# Nanobody variants against a bacterial BolA family transcriptional regulator

Target, a BolA family transcriptional regulator: MLNHEVKQRIESGIQGAECLVSEFSGGNDHYSVVVIADAFDGQAALKRHRMIMELFQNEMNTGEVHALTIKTFTRQQWENEKQKMAAKPF

Starting nanobody, numbered sequentially along its chain: EVQLVESGGGLVQPGGSLRLSCAASGFTLDLLSRIGWVRRAPGKGEELVAYLLLVWGTTWYADSVKGRFTISADISKNTAYLQMNSLRVEDTAVYYCARKEYDEDTEEYFTYWGQGTLVTVSS

A model of the two together, with the target as the first chain:
């Protein structure tokens, strides 16, 4: 799949989601996705992962999607993570 | 196996420019990576020159280089860059590319380091 196809599938499949995609094999079959949505609020990490994996069941079965690394955030978690990563040790 | 390989160092006159590259292999540049450049001048300690939080586009620069240096990355090439303009003699150092990946369970600011590339600024 192309990166914009992965992004569109996720953003269409999860209400209010923003998806950031990186393809990392060069073969259009290994993706890292960051998905930001308040639909994840109150959802455990396993459930969030399943919500995204279900969107690609057919492509995972055929091997069109070989690997999908998933990170999920609510909007508040996304802002908190930015602040944590910006912290300087000095 | 994770490797970071710097290139683009060399000898340059004051006021000149260089572009350092840092190619990663053995892993894909994670969107949530912190990417940095650290320099070590002869007989001096390490100085954090710049960092980039890739996914947010957040940058930071040491006061000594602010306005002259620019950190960037190209995800499709798995490569980070440091553009160095208006170079000064005091910029002479070995420059190290460094990274911390999001999912690493450590308090270290950077967990992967390149071998360094020498930049010499001489009149």
């Amino acid at each position: 799949m192309l990166n914009h196809e992965v992004k569109q599938r996720i953003e269409s499949g999860i209400q209010g989601a923003e998806c950031l995609v990186s393809e990392f094999s060069g073969g259009n079959d290994h993706y890292s996705v960051v998905v930001i949505a308040d639909a994840f609020d109150g959802q455990a990490a396993l459930k969030r992962h399943r919500m995204i994996m279900e969107l690609f069941q057919n492509e995972m079965n055929t091997g069109e999607v070989h690997a999908l690394t998933i990170k999920t955030f609510t909007r508040q978690q996304w802002e908190n993570e930015k602040q944590k990563m910006a912290a300087k040790p000095f | 196996e994770v490797q970071l390989v710097e290139s683009g160092g060399g000898l340059v006159q004051p006021g000149g420019s260089l572009r350092l590259s840092c190619a990663a292999s053995g892993f894909t540049l994670d969107l949530l990576s912190r990417i940095g450049w650290v320099r070590r001048a002869p007989g001096k300690g390490e100085e954090l020159v710049a960092y980039l939080l890739l996914v947010w586009g957040t940058t930071w620069y040491a006061d000594s280089v602010k306005g002259r240096f620019t950190i960037s990355a190209d995800i499709s090439k798995n490569t980070a860059y440091l553009q160095m303009n208006s170079l000064r003699v005091e910029d002479t150092a070995v420059y190290y590319c460094a990274r911390k990946e999001y999912d690493e369970d450590t308090e270290e600011y950077f967990t992967y380091w390149g071998q360094g590339t020498l930049v010499t600024v001489s009149s």

All structures and binding effects here were predicted by computation, and none was measured.

## CDR1 and the target's C-terminal tail

The first mutant carried R34W, replacing an arginine that hydrogen-bonded to the backbone of target M85. Binding was predicted to be essentially unchanged, and the starting design remained the parent. In a shifted pose, W34 lay against target M85, P89 and F90, so added packing may have offset lost polar contacts.

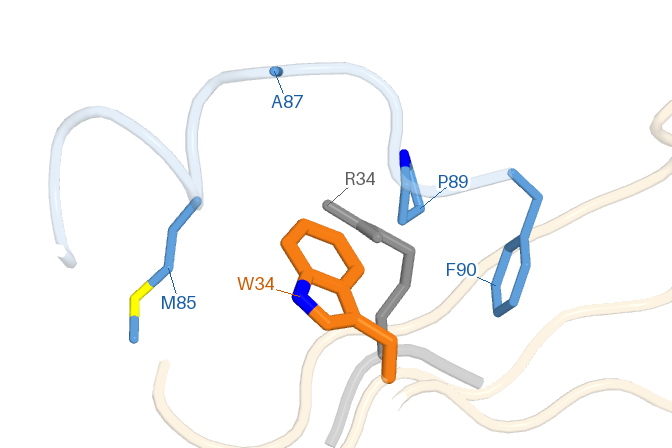
R34W (old side chain gray, new orange) with target M85, A87, P89 and F90 (blue), the parent overlaid on the new pose. Only one of the repeated predictions is pictured each time, with dashes for its possible hydrogen bonds; the text follows the consensus of the predictions, so the two can differ.

R34Q replaced the same arginine with glutamine. This was predicted to strengthen binding, and the mutant became the parent. The pose shifted, Q34 met target F90, and binder L31 gained a backbone hydrogen bond to target S32. A smaller, neutral polar residue may have let the surfaces settle together better.

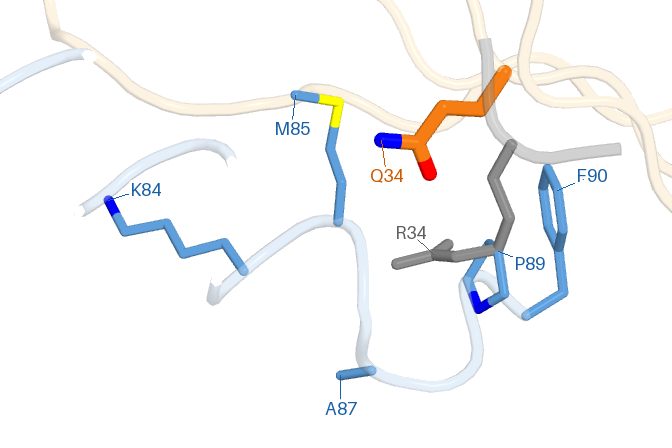
R34Q with target K84, M85, A87, P89 and F90.

## CDR3, CDR2 and the target's tail, strands and helices

K100W changed a CDR3 lysine that rested against target P89 and F90 and hydrogen-bonded to the P89 backbone. It was predicted to be severely damaging. No reliable pose emerged, perhaps because the bulky ring could not reproduce lysine's reach and hydrogen bond.

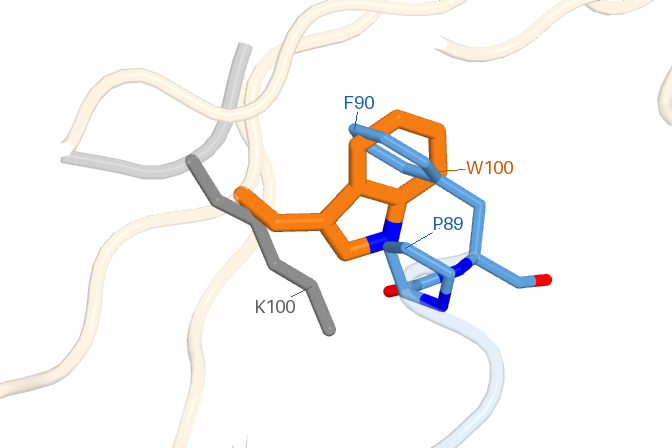
K100W overlaid on the parent's pose, with target P89 and F90.

Y102D put aspartate in place of a ring lying against target K71 and F73. Predicted binding weakened sharply, and the binder could not be placed with confidence. A negative charge near target K71 was apparently no substitute for aromatic packing.

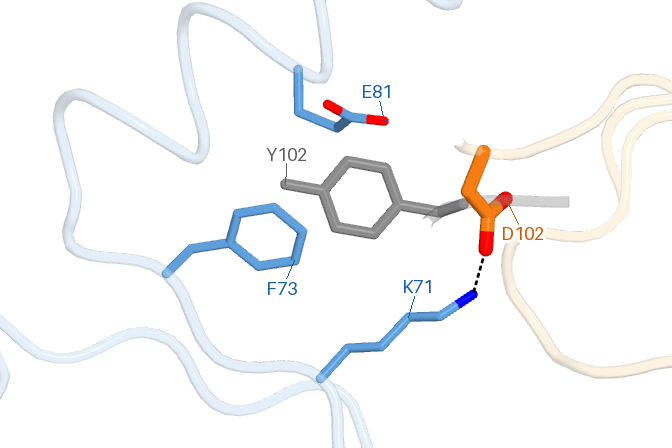
Y102D with target K71, F73 and E81.

Y102Q offered the same target patch a neutral amide. It too was predicted to diminish binding greatly, leaving the pose uncertain. Together, the two mutants pointed to loss of the ring, more than charge, as the problem.

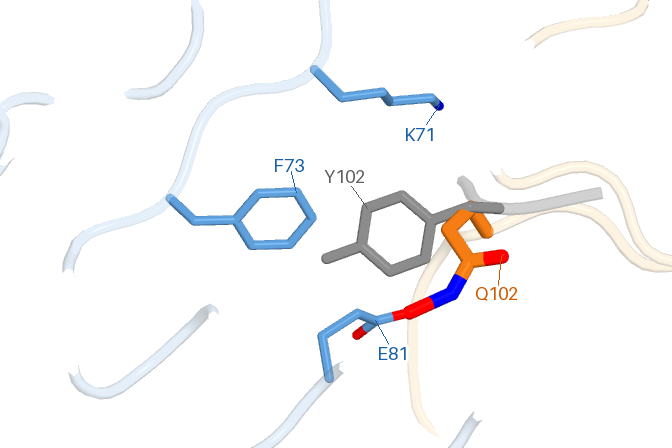
Y102Q with target K71, F73 and E81.

L54P/Y109W changed a CDR2 leucine with no stable target contact and a CDR3 tyrosine that grazed target E81 and M85. The pair was predicted to boost binding and was carried forward. P54 met target F24, while W109 hydrogen-bonded to target E81 and covered M85. Tryptophan's ring NH and broad face plausibly suited these acidic and nonpolar neighbours, but either change could have supplied the gain.

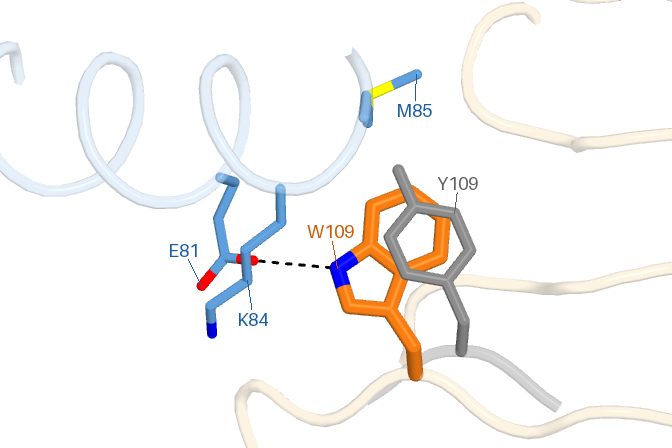
Y109W with target E81, K84 and M85.

E104T shortened a glutamate that nestled among target A45, H49, K71 and T72, hydrogen-bonding to H49 and to both the side chain and backbone of T72. The change was predicted to be highly damaging. T104 only brushed target A45, K71 and T72, probably too short to sustain those bonds.

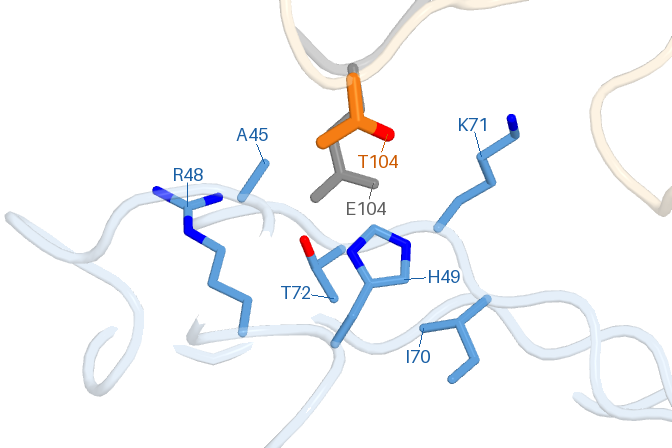
E104T with target A45, H49, K71 and T72.

Y51W/P54I/E104R altered that glutamate again, along with the tyrosine against target K88 and P89 and the proline against target F24. The combination was predicted to weaken binding greatly. W51 touched target P89 and F90, I54 had no lasting partner, and R104 kept only a hydrogen bond to target H49. Given E104T, losing the glutamate was a likely contributor.

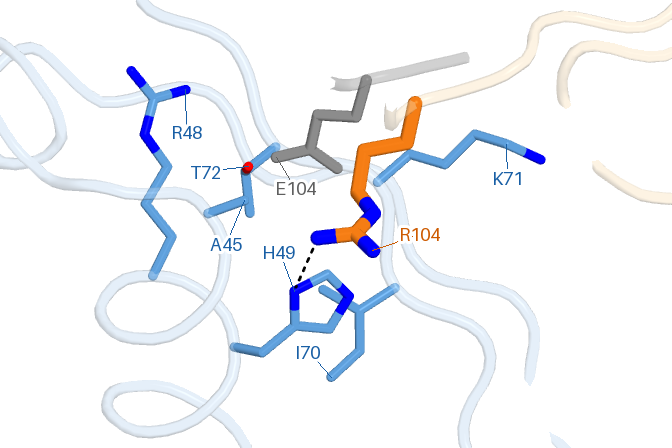
E104R with target A45, R48, H49 and T72.

## The CDR loops across the target's sheet and tail

F27Y/V55W enlarged two lightly engaged residues: binder F27 skimmed target K71, and binder V55 skimmed target L20, W78 and M85. This mutant was predicted to diminish binding. Y27 hydrogen-bonded to target K71 and W55 pressed against target L20 and W78, but binder D30, L48 and W56 lost their respective contacts with target T69, K88 and K82. The local gains may have cost fit elsewhere.

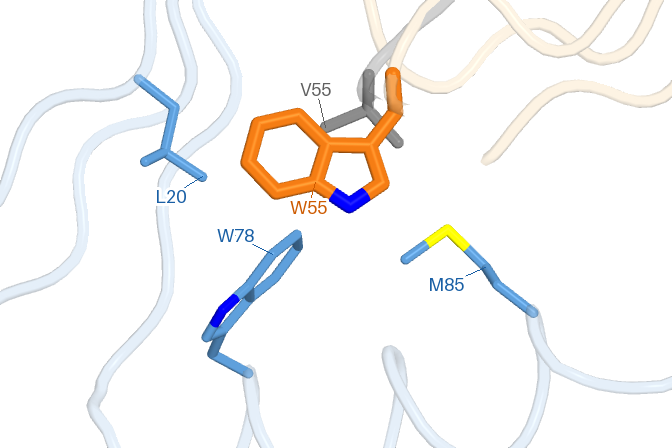
V55W with target L20, W78 and M85.

Y51G/R99D/E107P replaced the tyrosine against target K88 and P89, an arginine grazing target F90, and a glutamate hydrogen-bonded to target Q77. The set was predicted to be advantageous and passed into the parent. The new residues made little or no target contact, so they offered no direct explanation. However, binder Q34 and L53 now reached target M85, and binder W56 reached target L20, suggesting a better overall fit that could not be assigned to one change.

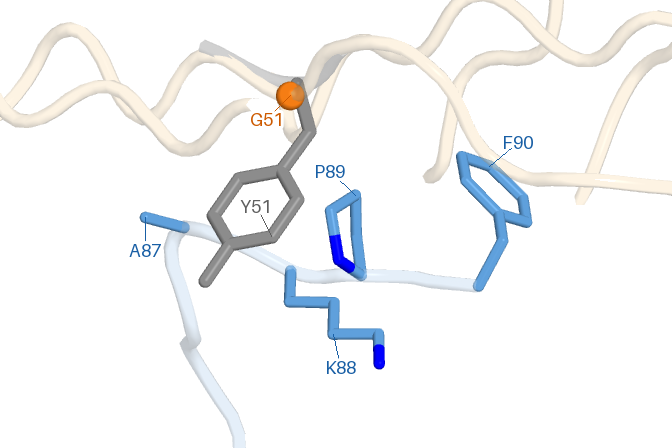
Y51G with target A87, K88, P89 and F90.

D30L removed a CDR1 aspartate that touched target T69 and formed a salt bridge with target K71. A large loss of binding was predicted. No dependable pose was found, probably because leucine could not pair with the lysine's charge.

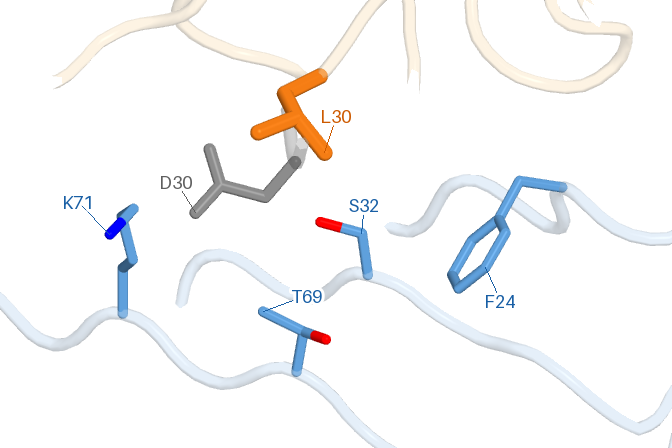
D30L with target F24, S32, T69 and K71.

L32V/W109R changed the leucine seated among target V34, K71, F73, W78 and M85, and the tryptophan engaging target E81 and M85. Together they were predicted to be very damaging. The pose moved, and neither new residue held a contact. Valine may have been too short and arginine a poor replacement for the ring, though their effects were not separated.

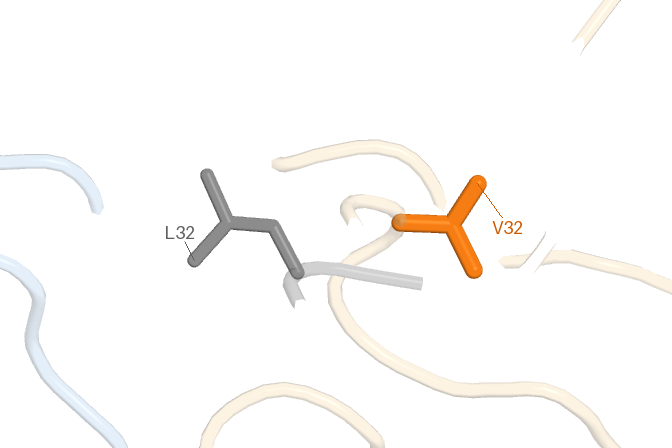
L32V, with the parent overlaid on the new pose.

D30E/L31I/L52N changed the aspartate paired with target K71 and two leucines. Binder L31 had lain across target V21, S32, V33 and V34, with a backbone hydrogen bond to S32, while binder L52 hardly reached target A87. The mutant was predicted to weaken binding severely. In a shifted pose, I31 still lay on the strands but lacked the hydrogen bond, E30 merely grazed target S32 and K71, and N52 had no stable partner. Keeping the charge did not keep the salt bridge, so geometry probably mattered too.

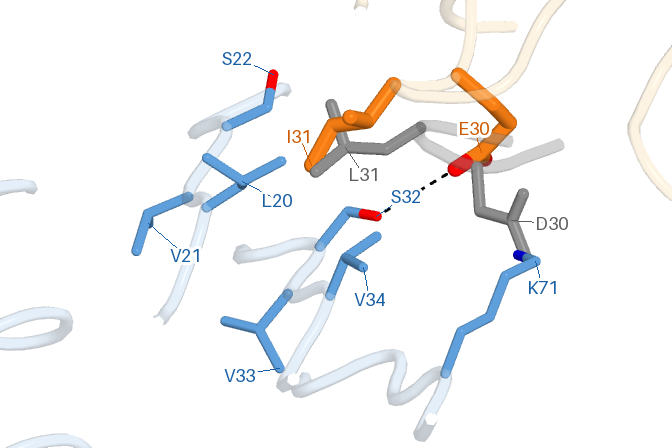
D30E/L31I with target V21, S32, V33, V34 and K71.

## Around target M85 and F24

Q34R/P54L/W56F changed a glutamine that by now touched target M85 and P89 and hydrogen-bonded to the A86 backbone. It also replaced the proline against target F24 and the tryptophan against target L20, W78 and K82. Binding was predicted to diminish drastically. With no trustworthy pose, the loss could not be traced to a particular contact.

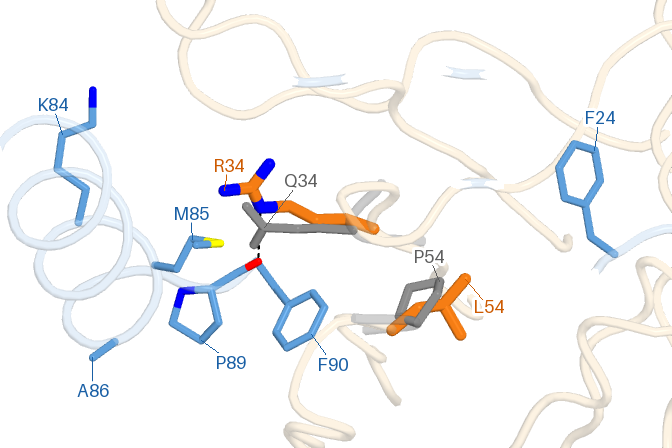
Q34R/P54L with target F24, M85, A86 and P89.

Q34Y/D99N replaced the same glutamine and an aspartate in faint contact with target F90. The pair was predicted to weaken binding. Y34 still touched target M85 and P89 but lacked the bond to the A86 backbone, while N99 remained marginal. Either that missing bond or the lost charge could have been responsible.

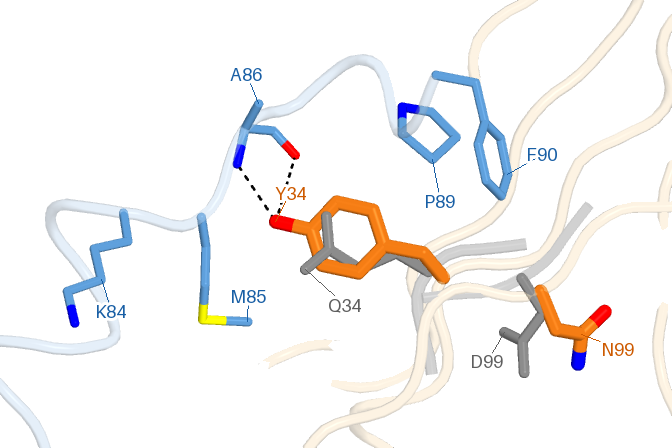
Q34Y/D99N with target M85, A86, P89 and F90.

Q34I/T58F/Y102K altered that glutamine, a threonine grazing target A87, and the tyrosine against target K71, F73 and E81. It was predicted to be strongly damaging, and no convincing pose resulted. The earlier changes at binder position 102 suggested that losing the ring could have been enough.

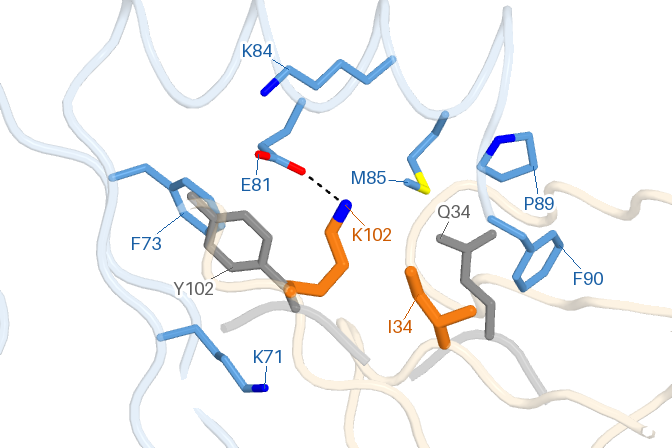
Q34I/Y102K with target K71, F73, E81, M85 and P89.

L29W enlarged a CDR1 leucine that only brushed target F24. The change was predicted to diminish binding greatly. W29 engaged F24 no more closely, while binder L48, P54 and W56 lost their respective contacts with target K88, F24 and W78. The added bulk may have disturbed the loop and how the binder sat.

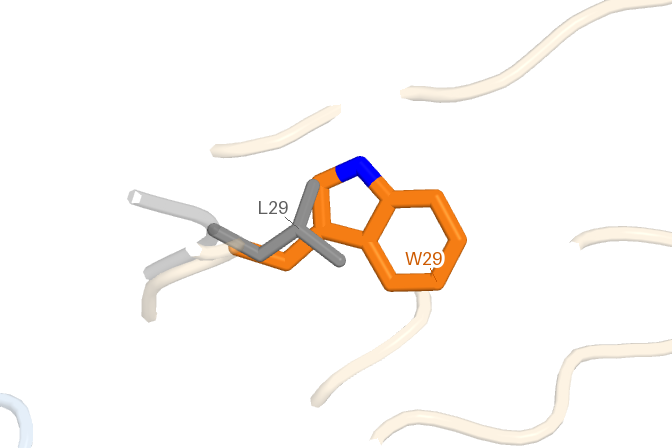
Close-up of L29W.

## The whole interface

The best design in the series carried R34Q/Y51G/L54P/R99D/E107P/Y109W and was predicted to bind far more strongly than the starting nanobody, with a confidently modelled interface.

Its sequence: EVQLVESGGGLVQPGGSLRLSCAASGFTLDLLSQIGWVRRAPGKGEELVAGLLPVWGTTWYADSVKGRFTISADISKNTAYLQMNSLRVEDTAVYYCADKEYDEDTPEWFTYWGQGTLVTVSS

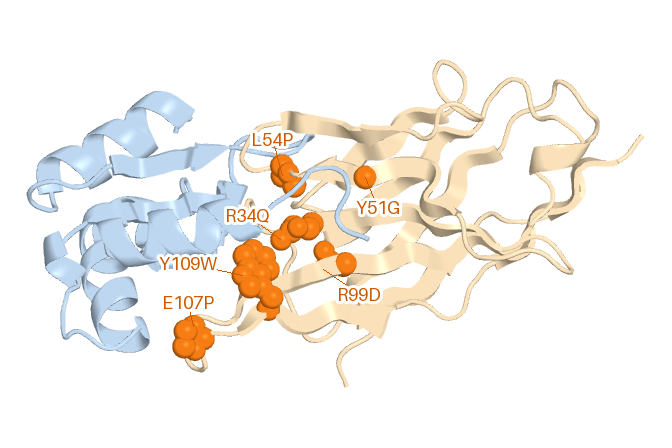
The final complex, with the target pale blue, the binder pale orange and side chains that differ from the start as orange spheres.

Against the target's strands and nearby helices, the predictions favored binder D30 for its salt bridge to target K71, an aromatic Y102 against target K71 and F73, and E104 for its hydrogen bonds to target H49 and T72. Along the tail, they favored binder K100 bonded to the backbone of target P89, and the neutral, polar Q34 beside target M85 and A86. Each preference was supported by a single change.

Combined changes gave less direct support for binder L31 and L32 on the nonpolar strand surface, P54 against target F24, and the broad rings of W56 and W109 along the helix bearing target W78 and E81. The predictions argued against removing the charged anchors, trading the ring at binder position 102 for a flexible or small polar side chain, and placing tryptophan at binder position 29 or 100.